Sequence swaps in a minibinder against a FabA-like domain protein

The target is a FabA-like domain protein from Prevotellaceae, and the sequence used here may be one domain of a longer chain. The binding site spans a stretch of helix, the strand residues beside it and a few loop positions. The binder is a minibinder of 89 residues. All structures and binding effects here are computational predictions, with no experimental measurement behind them.

Target sequence: MKLLHSMFEISGDNIGGKAVSLSDETASHADFTLCFNPDHPIYQAHFPGKPITPGVCIVKVLGELLELKLGRRLELKEIKNLKFVSPISPIANARVDVRFRKIDVSEHVKVQGAITRGETVYTKFSLIFHE

Starting binder sequence: GILETFPVPASPKAILEIIVRREGDKIRVEAYLYSAKTGKVLDSKEQTYDADDDDKHVAAQLRGVLALVYYDKAAGRFAMEWLLLDENV

Predicted structure:
Amino acid sequence: MKLLHSMFEISGDNIGGKAVSLSDETASHADFTLCFNPDHPIYQAHFPGKPITPGVCIVKVLGELLELKLGRRLELKEIKNLKFVSPISPIANARVDVRFRKIDVSEHVKVQGAITRGETVYTKFSLIFHE
Amino acid sequence: GILETFPVPASPKAILEIIVRREGDKIRVEAYLYSAKTGKVLDSKEQTYDADDDDKHVAAQLRGVLALVYYDKAAGRFAMEWLLLDENV
Repeated sequence: MKLLHSMFEISGDNIGGKAVSLSDETASHADFTLCFNPDHPIYQAHFPGKPITPGVCIVKVLGELLELKLGRRLELKEIKNLKFVSPISPIANARVDVRFRKIDVSEHVKVQGAITRGETVYTKFSLIFHE
Repeated sequence: GILETFPVPASPKAILEIIVRREGDKIRVEAYLYSAKTGKVLDSKEQTYDADDDDKHVAAQLRGVLALVYYDKAAGRFAMEWLLLDENV
């Protein structure tokens, strides 16, 4: 199952150059701007009259974006930290920015970052994936 | 003791079971994926965290099933969300 082109679209990105970081000081990064689709069937179920992006979908979205950045298939291994600071409505918050501040691929794929828009923070994350 | 159990038919072939336990000052989240046909355990994972961390989110990926478990403060109970990632699970 893939959420790209069904639940969300990428309306902008900066994933140029490096797909790999080998040190703490040289960790690579990636930025994406997403637009959520309010007509996706999940929003009728979650929740009627009050569409909110499910947390499990946010985790899946982050994995899909990393797969695009790295050109690899990934499986979530561990959440080091995950905080849903504010809900993401596909209507009120249709456009959000995803920033991977640190992408480290030395052993597993370790990422840190946030989903924001302007001064609003929606999600903070530190995740570990394996190939 | 057991605080919550989530048995979910994740696909026609697989059942996801999440068990949330309180063990002293820790919360333990156990996840099992098993065959709907045979009852055999196909995959399992477990994680623990401090019970006073009421904002903790736990994710488990068991083959083609992704689950997220957390305490829903508004409802006063644990909640679980899941996605089927691979129909051949």

On the target, the helical part of the site consists of Gly55, Val56, Cys57, Val59 and Lys60. The strand part covers Glu75 through Lys80 and Leu82 through Phe84, and loops supply Met1, Leu3 and Pro54. The starting binder faces this surface mainly with its fifth, sixth and seventh strands and the adjoining loops. Each trial is compared with the parent sequence, meaning the best design up to that point.

The first trial swaps His57Ser in a binder loop, and the variant is far less likely to bind, by the model. In the parent sequence, the histidine ring rests against the target's Leu82 and Phe84. With serine, the binder cannot be placed reliably, so there are no new contacts to read. Serine is small and polar, and probably leaves this hydrophobic patch uncovered. The parent sequence stays.

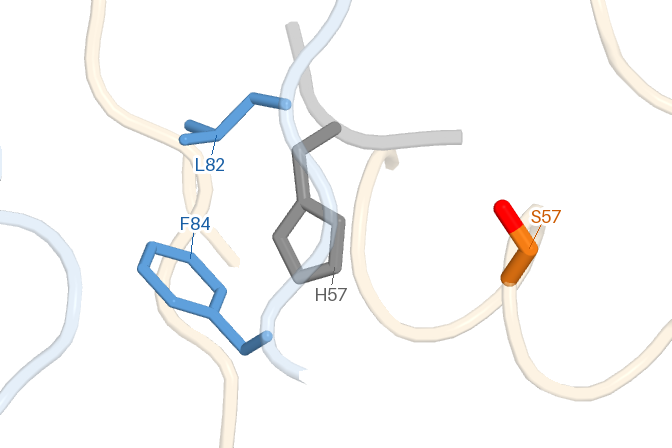
His57Ser near target Leu82 and Phe84, with the variant laid onto the earlier design's pose; in the close-ups the old side chain is gray, the new one orange and target residues blue. In every panel, a dashed line is a polar contact in that particular model; the text counts only contacts that most of the models share.

Next come Leu83Phe and Leu84Glu, both on the binder's seventh strand. Together they are predicted to destabilize the complex severely. Binder Leu83 originally nestles among the target's Met1, Val56, Cys57 and Lys60, while binder Leu84 only grazes Met1. The variant has no dependable binding position. A rigid phenyl ring may not fit where the leucine does, or the new charge may unsettle the strand; the pair does not separate these possibilities. Both leucines are kept.

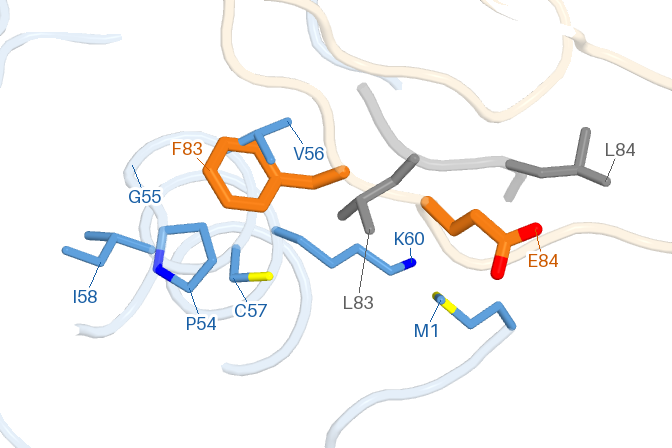
Leu83Phe and Leu84Glu laid onto the earlier design's pose, with target Met1, Pro54 through Ile58, and Lys60.

Arg63Ile, in a binder loop, makes the design much less likely to bind, by the model. The arginine has only marginal contact with the target's Glu75, yet the isoleucine variant finds no convincing placement. So faint a contact does not explain the size of the loss. Attraction to the nearby glutamate or the shape of the loop could be involved. Arginine remains.

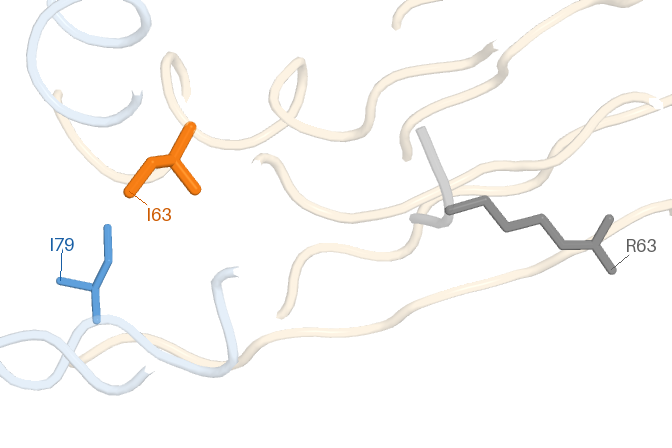
Arg63Ile laid onto the earlier design's pose, with target Ile79.

With Lys56Tyr, another loop swap, the predicted stability of the complex is about the same. The binder's lysine brushes target Ile79 and Lys80, whereas the tyrosine hydrogen-bonds to the backbone of Lys80. Binder Asp53 also gains a salt bridge to target Lys83. These additions bring no net benefit, perhaps because polar groups at the rim are already well satisfied by water. The swap is not carried forward.

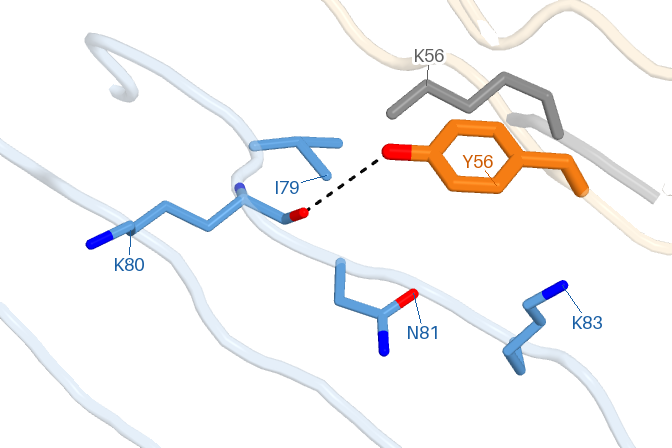
Lys56Tyr with target Ile79, Lys80, Asn81 and Lys83.

The fifth trial is Ala59Gly, on the binder's fifth strand, and it is predicted to stabilize the complex greatly. The alanine methyl sits against target Ile79, while glycine makes only light contact along target Leu76 through Ile79. The gains appear elsewhere: binder His57 now hydrogen-bonds to the backbone of target Leu82, and binder Leu66 reaches target Leu76. Removing the methyl plausibly lets the two surfaces settle together, which would outweigh glycine's usual cost to a strand. This variant becomes the parent sequence.

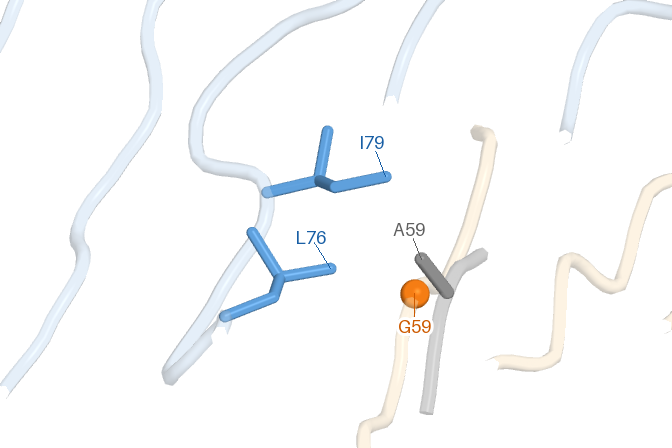
Ala59Gly with target Leu76 and Ile79.

After Leu68Gln, on the sixth strand, the binder is less likely to bind, by the model. The leucine lies against the target's Gly55, Val56 and Phe84, and glutamine retains only Val56. A new contact between binder Gln47 and target Glu78 does not compensate. The likely problem is a polar amide on a nonpolar patch, where it sheds water and covers less of the surface. Leu68 is retained.

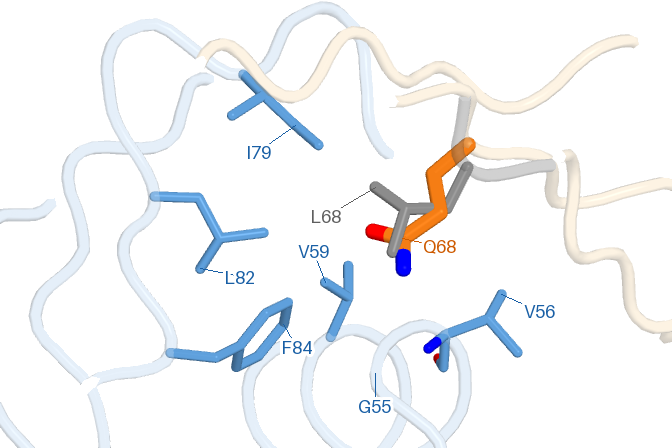
Leu68Gln with target Gly55, Val56, Val59, Ile79, Leu82 and Phe84.

Trp82Tyr, on the seventh strand, leaves the design about as likely to bind, by the model. Either ring merely skims target Val56, and binder Leu85 picks up a packing contact with target Met1. The interface seems to ask little of this position, at least between these two aromatics. The parent sequence is unchanged.

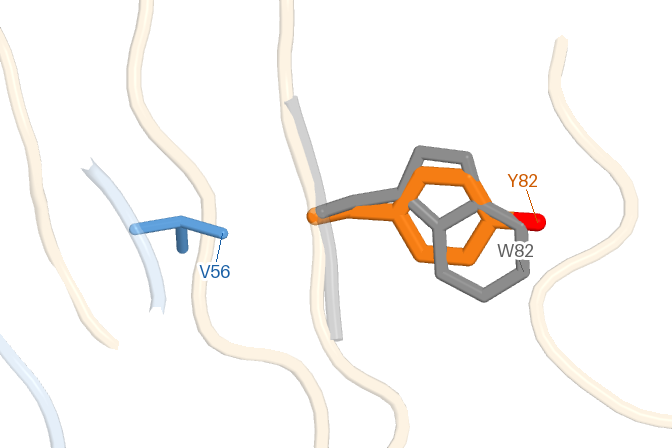
Trp82Tyr with target Val56.

The eighth trial combines Gly59Val on the fifth strand with Leu85Gln in the loop after the seventh. A large destabilization of the complex is predicted. Valine presses against target Leu76, Glu78 and Ile79, which glycine only lightly meets, but binder Leu66 loses target Leu76 and binder Leu83 loses target Cys57. Gln85 preserves the leucine's backbone-to-backbone hydrogen bond with target Met1 and its contact with target Lys60. A branched side chain at 59 propping the surfaces apart would fit the earlier advantage of glycine over alanine, although a share for Leu85Gln cannot be excluded. Neither swap is kept.

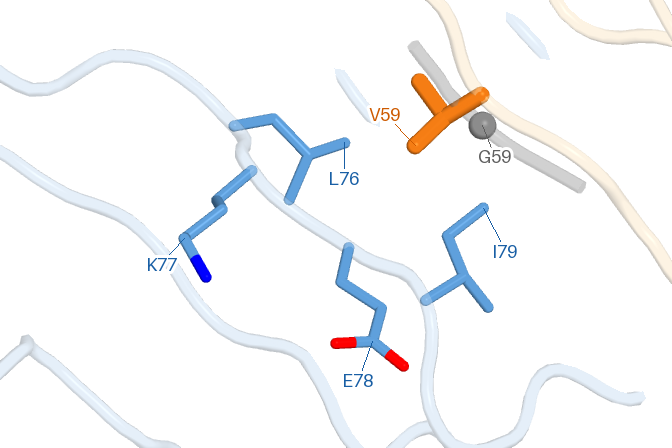
Gly59Val with target Leu76, Lys77, Glu78 and Ile79.

Gln47Tyr on the fourth strand and Glu87Pro in the final loop are tried together, and the resulting design is more likely to bind, by the model. The glutamine is only loosely in touch with target Glu78 and Ile79, while the longer tyrosine forms a hydrogen bond to the backbone of target Lys77. Position 87 has no lasting target contact as either residue. The new bond is an appealing explanation, but proline could also help by stiffening the binder's tail, and neither swap is tested alone. Both pass into the parent sequence.

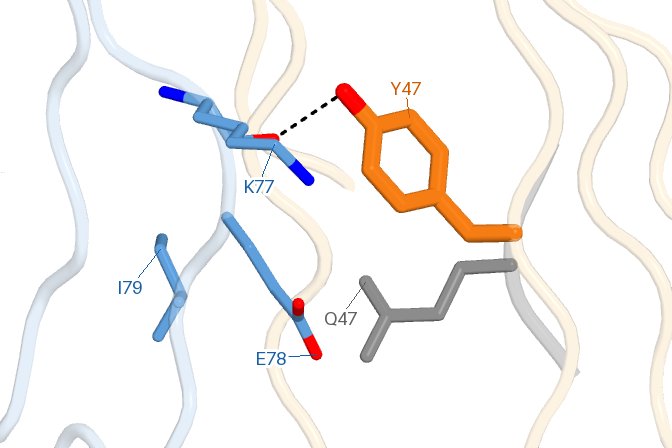
Gln47Tyr with target Lys77, Glu78 and Ile79.

The pair Val58Leu, on the fifth strand, and Leu84Tyr, on the seventh, is predicted to destabilize the complex strongly. Their own contacts hardly change: position 58 still grazes target Ile79 and position 84 still grazes target Met1. However, binder Tyr47, Lys56 and His57 lose their hydrogen bonds to the backbone of target Lys77, Ile79 and Leu82, respectively. New packing of binder Tyr49 with target Ile79 and of binder Leu66 with target Val59 does not make up for this. One or both larger side chains may shift the binder's sheet out of alignment with the target strand. Both are dropped.

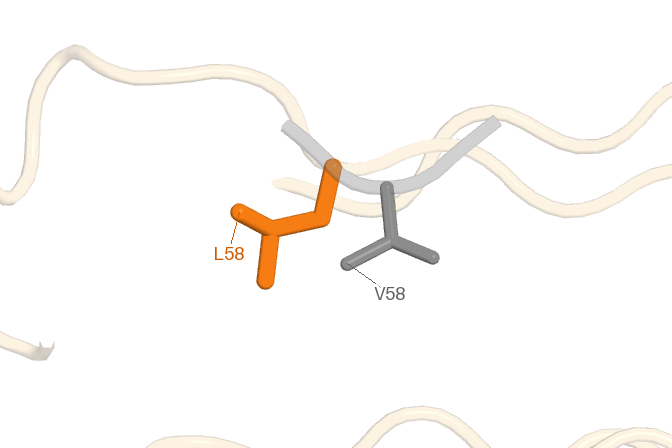
Val58Leu, with no target residue close enough to be drawn.

For Glu46Ser on the fourth strand plus Glu81Gln on the seventh, the model finds binding about equally likely. Position 46 makes no consistent target contact before or after. Like the glutamate, binder Gln81 hydrogen-bonds to the backbone of target Gly55 and Val56 and lies against Val56. The preserved bonds suggest that an amide can do the carboxylate's job here. The parent sequence carries on without either swap.

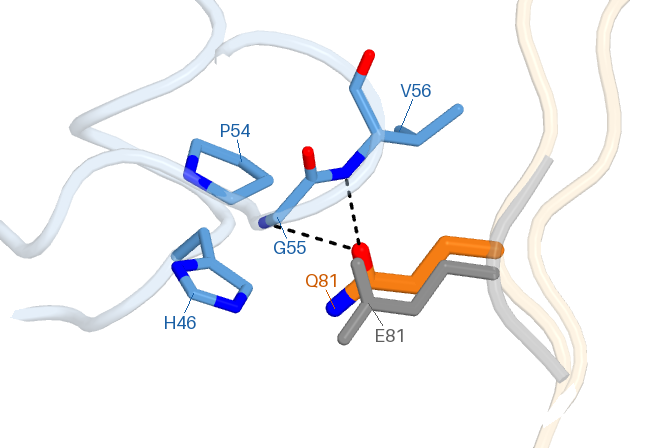
Glu81Gln with target His46, Pro54, Gly55 and Val56.

Ala60Arg, on the fifth strand, is predicted to destabilize the complex. The alanine has slight contact with target Leu76. Arginine reaches the backbone of target Lys77 and hydrogen-bonds there, while binder Tyr47 loses its own bond to that backbone. The two side chains appear to compete for one partner, and the flexible arginine, bringing positive charge near a lysine, may be the poorer occupant. Alanine stays.

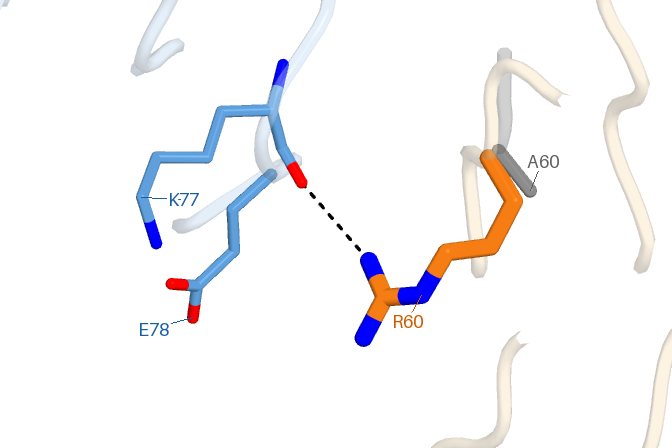
Ala60Arg with target Lys77 and Glu78.

Swapping Lys37Arg in a binder loop has essentially no predicted effect on the complex. Neither residue holds a contact with the target and the positive charge is conserved, so there is little reason to expect a difference. It is not adopted.

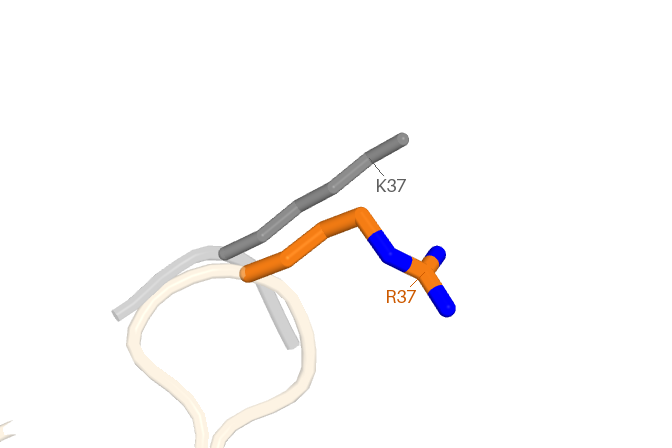
Lys37Arg, with no target residue close enough to be drawn.

The fourteenth trial takes Glu81Gln alone, and the binder is no more or less likely to bind, by the model. The hydrogen bonds to target Gly55 and Val56 persist, as does the packing with Val56. Backbone NH groups at the start of a helix typically need an acceptor, and both side chains offer an oxygen at the same reach. The negative charge thus seems dispensable. The parent sequence keeps glutamate.

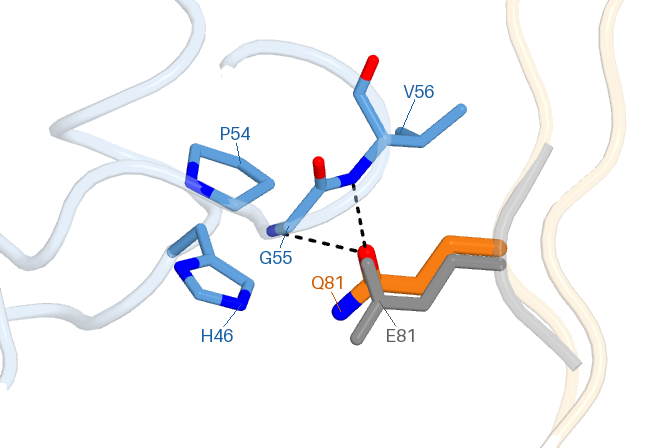
Glu81Gln with target His46, Pro54, Gly55 and Val56.

Thr48Ser, on the fourth strand, is predicted to leave the stability of the complex much as it is. Neither side chain engages the target steadily, and losing a methyl outside the interface appears harmless. Threonine is retained.

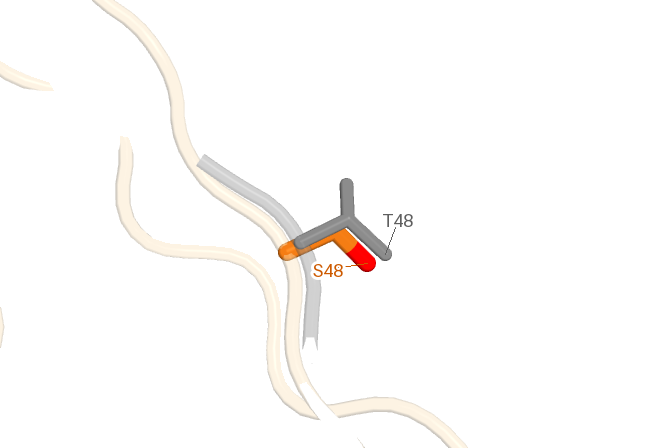
Thr48Ser, with no target residue close enough to be drawn.

With Tyr34Leu, on the third strand, the likelihood of binding is again about level, by the model. Neither residue has a regular target contact. Binder Leu83 loses its contact with target Met1, at no evident cost. The swap is not taken up.

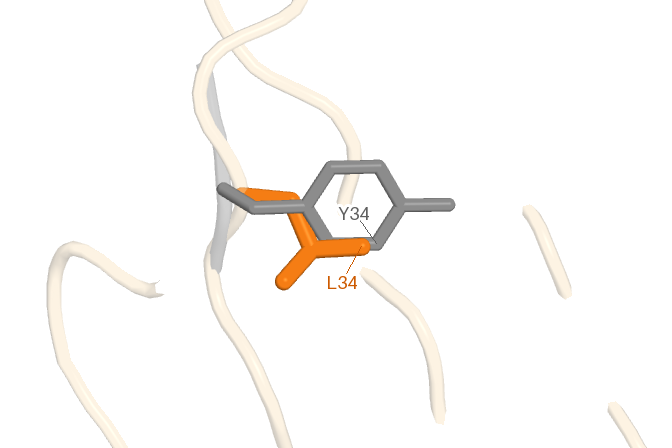
Tyr34Leu, with no target residue close enough to be drawn.

The best design overall comes from the ninth trial and carries Gln47Tyr, Ala59Gly and Glu87Pro. By the model, it is far more likely to bind than the starting sequence, and its interface is predicted with confidence.

Final binder sequence: GILETFPVPASPKAILEIIVRREGDKIRVEAYLYSAKTGKVLDSKEYTYDADDDDKHVGAQLRGVLALVYYDKAAGRFAMEWLLLDPNV

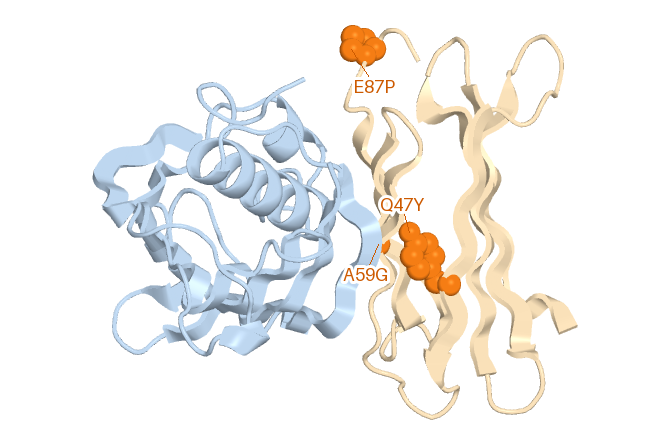
The whole final complex, with the target pale blue, the binder pale orange and the side chains that differ from the start as orange spheres.

For this target, the predictions favor nonpolar cover over the helix and its neighbors. Binder Leu66 meets target Val56, Lys60 and Leu76, binder Leu68 meets Gly55, Val56 and Phe84, and binder Leu83 meets Met1, Val56, Cys57 and Lys60. Of these, only Leu68 is swapped alone, and it is preferred to glutamine. Binder His57 supplies a ring against target Leu82 and Phe84 that serine cannot replace.

They also favor hydrogen bonds to the target's backbone. Binder Gln61, Tyr47, Lys56 and His57 bond along the strand to target Leu76, Lys77, Ile79 and Leu82, respectively. Glutamate or glutamine at binder position 81 serves target Gly55 and Val56, and the main chain of binder Leu85 pairs with target Met1. Glycine is the favored residue at binder position 59, apparently because it leaves room for this close fit.

The predictions argue against bulk at binder position 59, an arginine at 60 that competes with Tyr47, and isoleucine in place of Arg63. They also counsel caution at 58, 83 and 84, where the losses come from paired swaps. The substitutions tried at binder positions 34, 37, 46, 48, 56 and 82 make little predicted difference, and an added contact counts for little if it displaces the ones already holding the interface together.